Editing a minibinder against a bacterial toxin

The target is a bacterial toxin, or possibly one domain of it, with this sequence: MRRKPRLVWDEWNKEHLKKHSVSAAEVEEVFVSKKITRLSYQNRKLLIGKTQNGRLLTVVISKEKQTDPYVVSARDTSQKERRYYYEQTQTDKTI

The binder is an 84-residue miniprotein that begins as: QFISEEEFAFQAAVFARASKALKAKLAYQLKQGKVDQKELVRYIKGMLSKEEYEVLNGGEDDPAGFDNLEDFVSHYVYMAKKAQ

Here is the predicted structure of the unmutated complex.
Amino acid sequence: MRRKPRLVWDEWNKEHLKKHSVSAAEVEEVFVSKKITRLSYQNRKLLIGKTQNGRLLTVVISKEKQTDPYVVSARDTSQKERRYYYEQTQTDKTI
Amino acid sequence: QFISEEEFAFQAAVFARASKALKAKLAYQLKQGKVDQKELVRYIKGMLSKEEYEVLNGGEDDPAGFDNLEDFVSHYVYMAKKAQ
Repeated sequence: MRRKPRLVWDEWNKEHLKKHSVSAAEVEEVFVSKKITRLSYQNRKLLIGKTQNGRLLTVVISKEKQTDPYVVSARDTSQKERRYYYEQTQTDKTI
Repeated sequence: QFISEEEFAFQAAVFARASKALKAKLAYQLKQGKVDQKELVRYIKGMLSKEEYEVLNGGEDDPAGFDNLEDFVSHYVYMAKKAQ
């Protein structure tokens, strides 16, 4: 029976997120919320979505068949990613 | 979209070649009982052209999620040591 996937955290990726001033909690908020998903190379996916307080993040996860997703990185979106997000959601608000 | 299909394929090829080479060199270091991250970084950097190196030092649009070559190497070293 299939269960809901859960993000994989370890010492490396928690430390890596600090470089971008992103908390694990913010990544979890994006993961469970409405978001844009894009496929990438190296078995990666880009999740573009908002935290509860409206911060727009790009979360990079790595997922192999039948494994929980590993958080490779997370950062504030680039201008191109932000434009893409609002085009796809038809939401034209930034603060 | 963010990058052309051609640029995406180029970036994907660089990451694939670099990760394969890194895994092989790291496996050798593990067998010798010493892992030297600075040597691994120099090794990977030395095998790349300037253009290829810039892929591994990607910026905010990097779909692989590594900030630079050092982060790329450190991630693989961490994962390999954890798997022991």

The site on the target spans a helical stretch bearing W12, H16, K19 and H20, the nearby loop residue D10, and strands bearing R38, S40, Y41, R44, Y70, V72 and R75, with Q42 in a connecting loop. The binder's first helix lies against target Y41, a loop around binder positions 60 to 67 crosses the site, and its fourth helix covers target W12 and Y70. Every structure here, and every verdict on whether an edit helps, hurts or leaves binding alone, comes from computation rather than measurement.

The first round makes H75Y in the binder's fourth helix, and the design ranks better. Like histidine, tyrosine rests against target W12 and Y70, but its larger ring may cover this aromatic patch more fully. Binder Y76 also gains a hydrogen bond to target Q42. H75Y is carried forward as the running best.

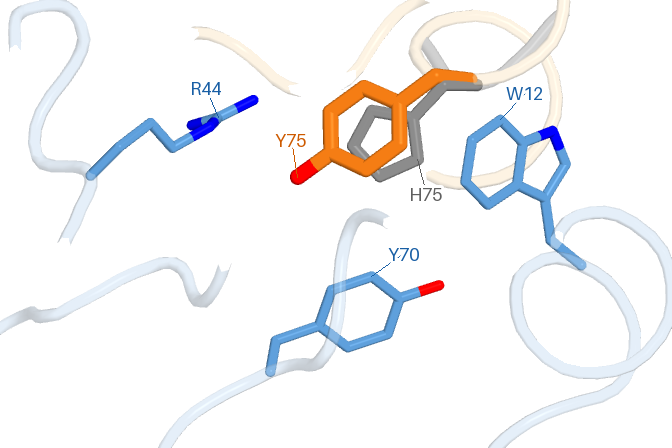
H75Y beside target W12, R44 and Y70, with the old side chain gray, the new one orange and target residues blue. Here and below, any dashes link polar atoms that lie close in one sampled model; some don't hold up in repeat predictions, and the text doesn't count them.

Next comes S19N+S74Y, which leaves predicted affinity about the same. In the first helix, asparagine turns a faint contact with target Q42 into a hydrogen bond. In the fourth, tyrosine gives up serine's hydrogen bond to target W12 and only grazes it. A gain and a loss may cancel, and neither edit is kept.

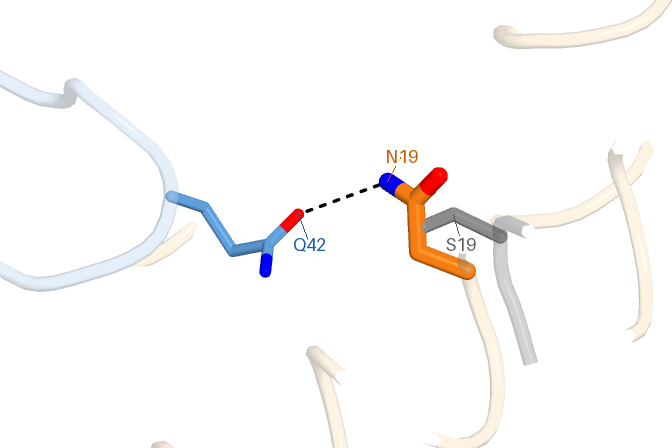
S19N with target Q42.

With Q11V+D67L, the design ranks far worse. Binder Q11, in the first helix, had lain against target Y41 and hydrogen bonded to it, while loop residue D67 had bonded to target H20. Neither hydrophobic side chain can make such bonds. The variant has no reliably predicted binding arrangement, and the damage cannot be divided between the edits.

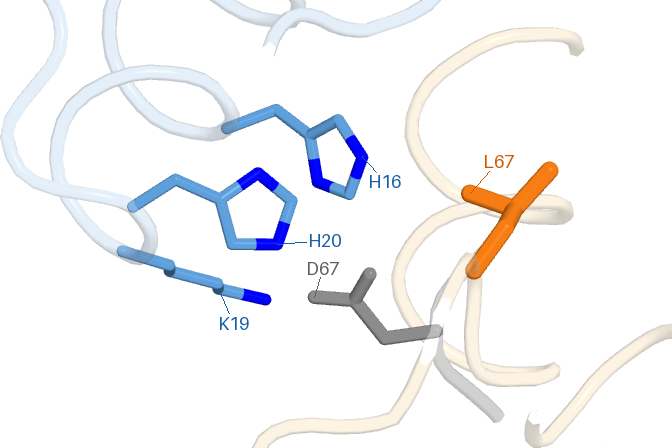
D67L laid onto the earlier design's pose, near target H16, K19 and H20.

F8E+D71P is expected to be a much weaker binder. The model cannot place it on the target with confidence. The first edit substitutes a charge for a ring that covered target S40 and Y41. The second removes a contact with target H16 and a salt bridge to target K19, and proline may also distort the fourth helix. Either could be responsible.

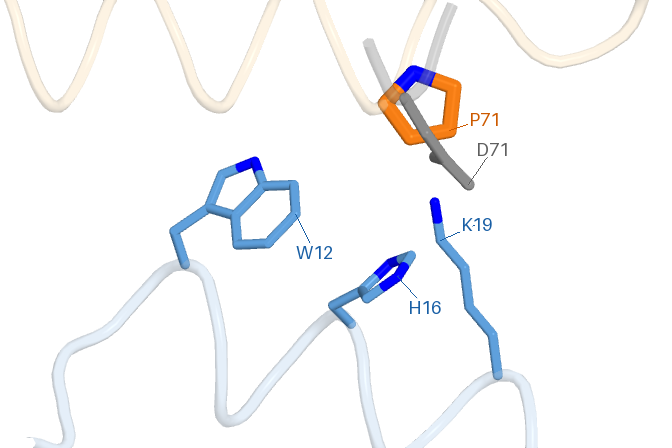
D71P overlaid on the earlier design's pose, with target W12, H16 and K19.

Under F15L+Y76L, predicted affinity decreases sharply. Leucine at binder position 15, in the first helix, still touches target Y41 but loses phenylalanine's contact with Q42. Leucine at 76 cannot keep tyrosine's hydrogen bond to target Q42 and makes no lasting contact. A new bond from binder S19 to that glutamine apparently does not compensate.

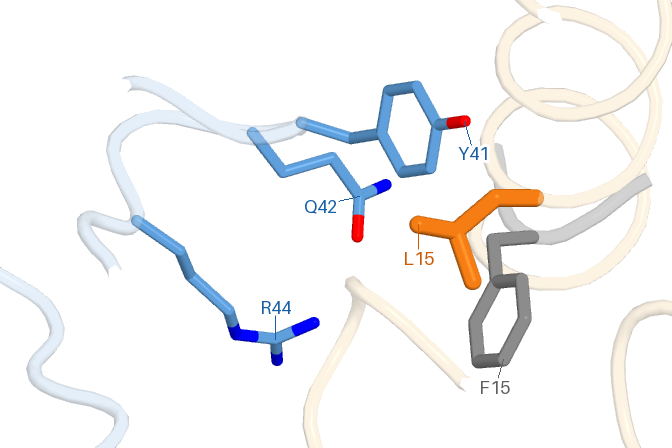
F15L with target Y41, Q42 and R44.

S19P+Y78L makes a much poorer predicted binder. Position 19 still only brushes target Q42, but proline lacks the backbone hydrogen that a helix needs for its internal bonding. In the fourth helix, leucine at 78 keeps tyrosine's contact with target W12 and loses the one with D10. Helix strain, reduced coverage or both could explain the drop.

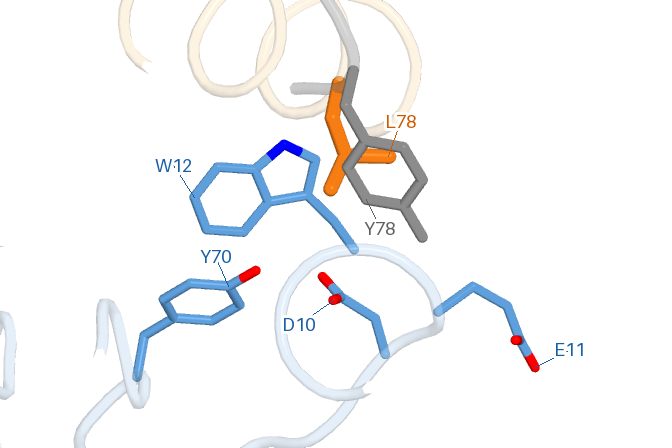
Y78L among target D10, E11, W12 and Y70.

The following round, I3Y+F15D, ranks worse. Near the binder's N-terminus, tyrosine skims target R38 and K80, where isoleucine had no consistent contact. Aspartate at 15 stays on target Y41, leaves Q42 and forms a salt bridge with R44. That bridge may not repay the cost of stripping water from a charge beside an aromatic ring.

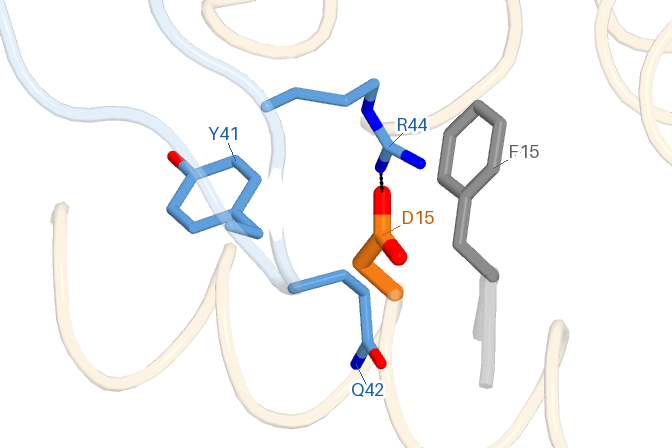
F15D facing target Y41, Q42 and R44.

A64M+K82H ranks about level with the running best. Methionine in the binder's loop retains alanine's backbone hydrogen bond to target R44 and extends its side-chain contacts from Y41 to Q42 and R44. Histidine in the fourth helix forfeits lysine's salt bridge to target D10. The effects may offset each other or both be small, and the pair is set aside.

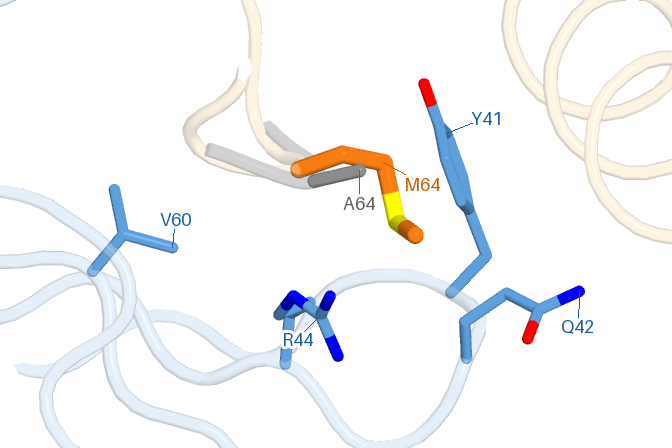
A64M with target Y41, Q42, R44 and V60.

F15E on its own is expected to be a weaker binder. Glutamate touches target Y41 and Q42, as phenylalanine does, and adds a salt bridge to R44, while binder G65 loses its backbone bond to target H16. Together with the aspartate variant, this suggests that an acid suits position 15 poorly, even with a positive partner in reach.

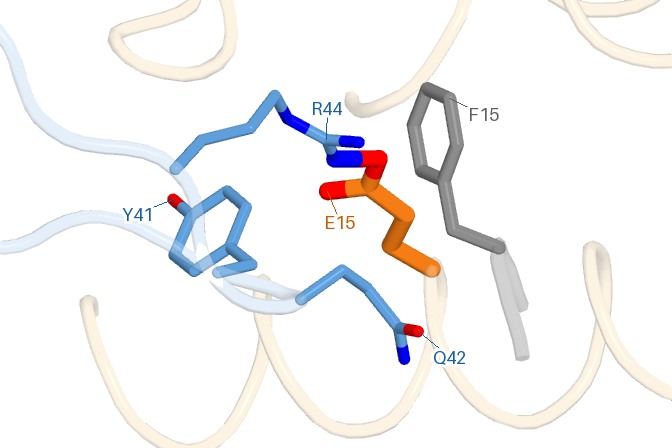
F15E next to target Y41, Q42 and R44.

Predicted affinity decreases with F2Y+Y75F, which adds one hydroxyl and removes another. At the binder's N-terminus, tyrosine keeps contact with target R38, K80 and Y84 but loses E81. Phenylalanine at 75 still meets target W12 and Y70. These small differences do not show which edit is costly.

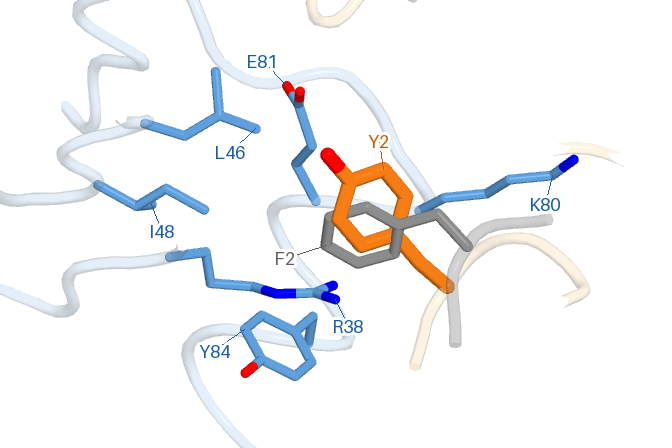
F2Y among target R38, L46, I48, K80, E81 and Y84.

The single edit A12T ranks far worse. Both residues lie against target Y41 from the binder's first helix, so the contacts explain little. Binder Q1 loses a hydrogen bond to target R38, but that seems minor, since A64M+K82H loses it without penalty. Threonine's branched side chain may crowd a snug fit or destabilize the helix.

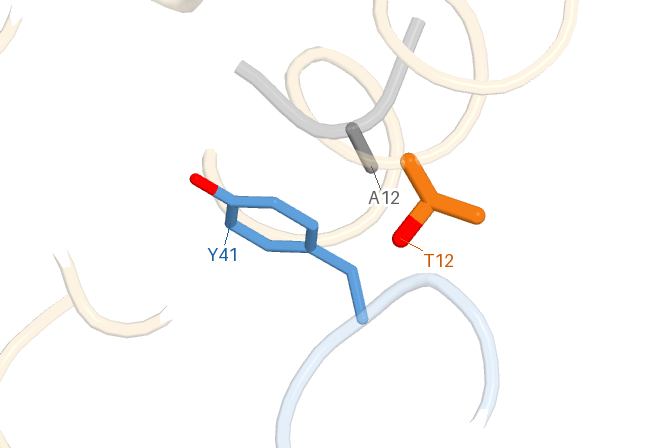
A12T against target Y41.

F15S+A16Q leaves the ranking essentially unchanged. Serine at 15 still touches target Y41 and hydrogen bonds to Q42, while its helix neighbor at 16 only grazes Q42 before and after. Binder S19 gains a bond to target Q42, and binder Q11 loses its bond to Y41. Position 15 therefore seems able to do without a ring, at least in this pairing, which is not retained.

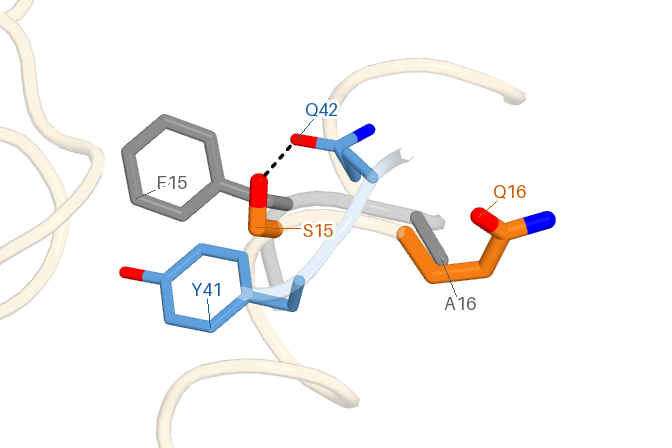
F15S+A16Q with target Y41 and Q42.

F66M+M79F is neither a better nor a poorer predicted binder. In the loop, phenylalanine's packing against target W12 and V72 gives way to methionine's light contact with those residues and R44. In the fourth helix, the new ring at 79 rests on target Y70 as methionine did. These hydrophobic exchanges appear tolerable together, but the running best still carries only H75Y.

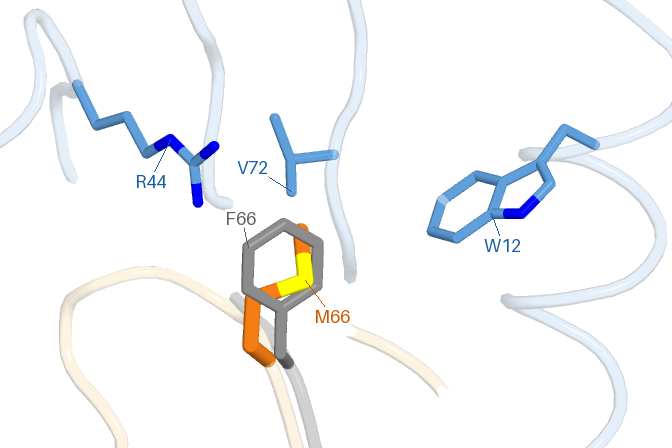
F66M near target W12, R44 and V72.

With Q37K+M79Q, predicted affinity increases. Position 37, in the binder's second helix, has no persistent target contact with either side chain. Glutamine at 79 replaces nonpolar contact with a hydrogen bond to target Y70, and binder Y78 gains a bond to the backbone of target E11. These polar contacts are a plausible cause, though an indirect effect of the lysine cannot be excluded. Both edits join the running best.

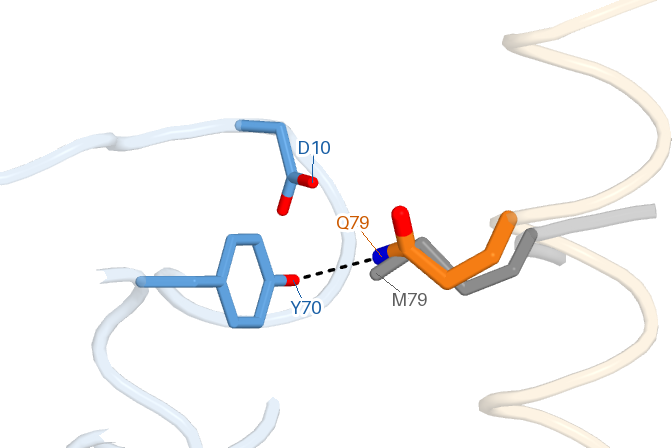
M79Q with target D10 and Y70.

E60K+D62N, in the binder's loop, is expected to be a stronger binder. Lysine keeps the backbone hydrogen bond from position 60 to target R75 and now also lies along R75 and H20. Asparagine, like aspartate, only brushes target Y41, and adds a light touch on R75. Binder D61 gains a backbone bond to target R75, and binder P63 reaches target L46. Removing two acids near an arginine might seem unhelpful, so a better seated loop is a likelier explanation than simple charge attraction. Both edits are carried forward.

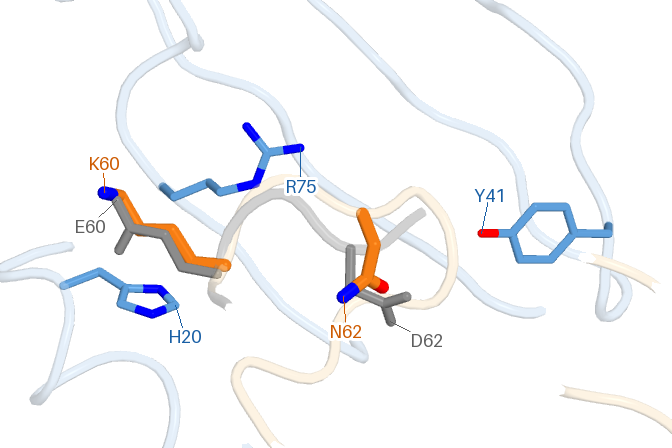
E60K+D62N with target H20, Y41 and R75.

S74Y, now made alone on the updated running best, ranks worse. Tyrosine again trades serine's hydrogen bond to target W12 for a glancing contact, and binder G65 and D71 lose interactions with target H16. A small polar residue seems to fit better here. Earlier, S19N or the different background may have masked the cost.

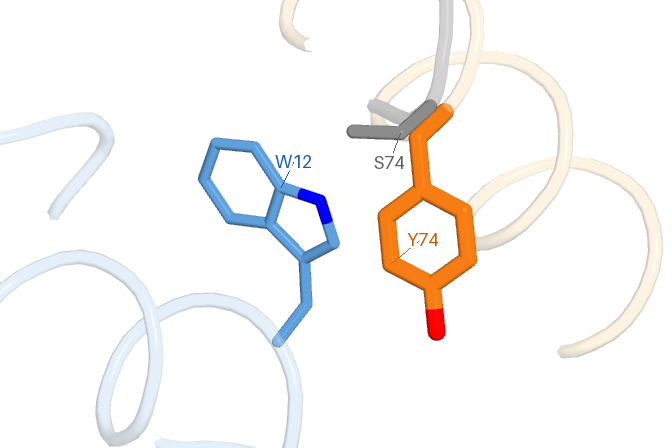
S74Y beside target W12.

G65F gives a far poorer predicted binder. The new ring in the loop touches target S40, Y41, R44 and V60, but glycine's backbone hydrogen bond to target H16 disappears. Binder K60 also leaves target H20, and binder D61 loses its backbone bond and packing with target R75. Glycine probably permits a loop shape that a bulky residue disrupts.

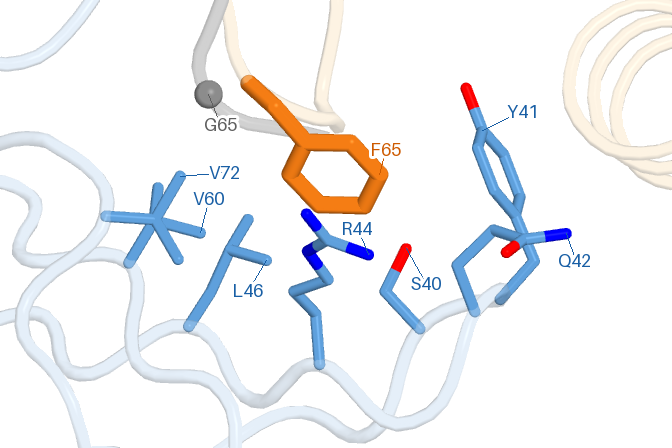
G65F among target S40, Y41, Q42, R44, L46, V60 and V72.

For A64G+Y76M, predicted affinity decreases greatly. Glycine shifts the backbone hydrogen bond at 64 from target R44 to S40, and methionine loses tyrosine's faint contact with target Q42. Binder F8, F15 and K60 each lose a contact too. Glycine may loosen a loop that alanine or methionine holds in place. However, both pairs that replace Y76 fare badly, so that tyrosine could instead be supporting the binder's fold.

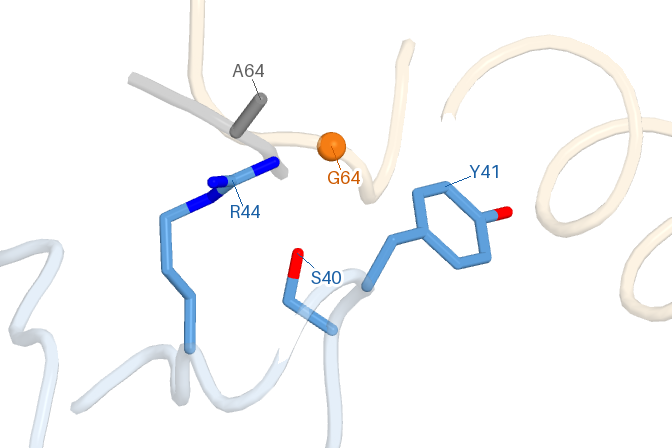
A64G with target S40, Y41 and R44.

The best design overall carries Q37K+E60K+D62N+H75Y+M79Q. It ranks far better than the start and has a confidently predicted interface. Its sequence is: QFISEEEFAFQAAVFARASKALKAKLAYQLKQGKVDKKELVRYIKGMLSKEEYEVLNGGKDNPAGFDNLEDFVSYYVYQAKKAQ

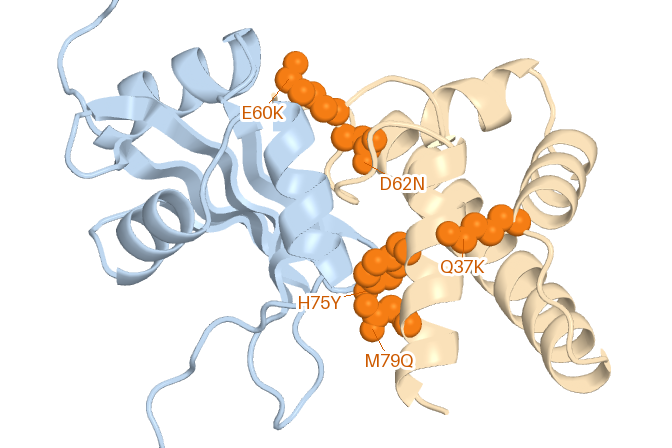
The final complex, with the target pale blue, the binder pale orange and side chains that differ from the start as orange spheres.

The predictions favor a binder that covers both aromatic patches of this target and seats a loop between them. Against target Y41, the first helix uses F8, Q11, a small alanine at 12 and an uncharged residue at 15, either phenylalanine or, alongside A16Q, serine. Against target W12 and Y70, the fourth helix does best with a small hydrogen-bonding serine at 74, tyrosines at 75 and 78, and a polar glutamine at 79. The favored loop has K60, D61 and N62 near target R75, a backbone bond from 64 to target R44, glycine at 65 and a hydrophobic residue at 66. Binder D67 and D71 supply acidic partners for target H20 and K19.

The predictions most directly disfavor threonine at binder position 12, an acid at 15, and bulky rings at 65 and 74. Paired edits also argue for caution with helix prolines, glycine at 64, and replacement of F8, Q11, D67, Y76 or Y78. An added contact or salt bridge appears to be of little use if it displaces the interactions around it.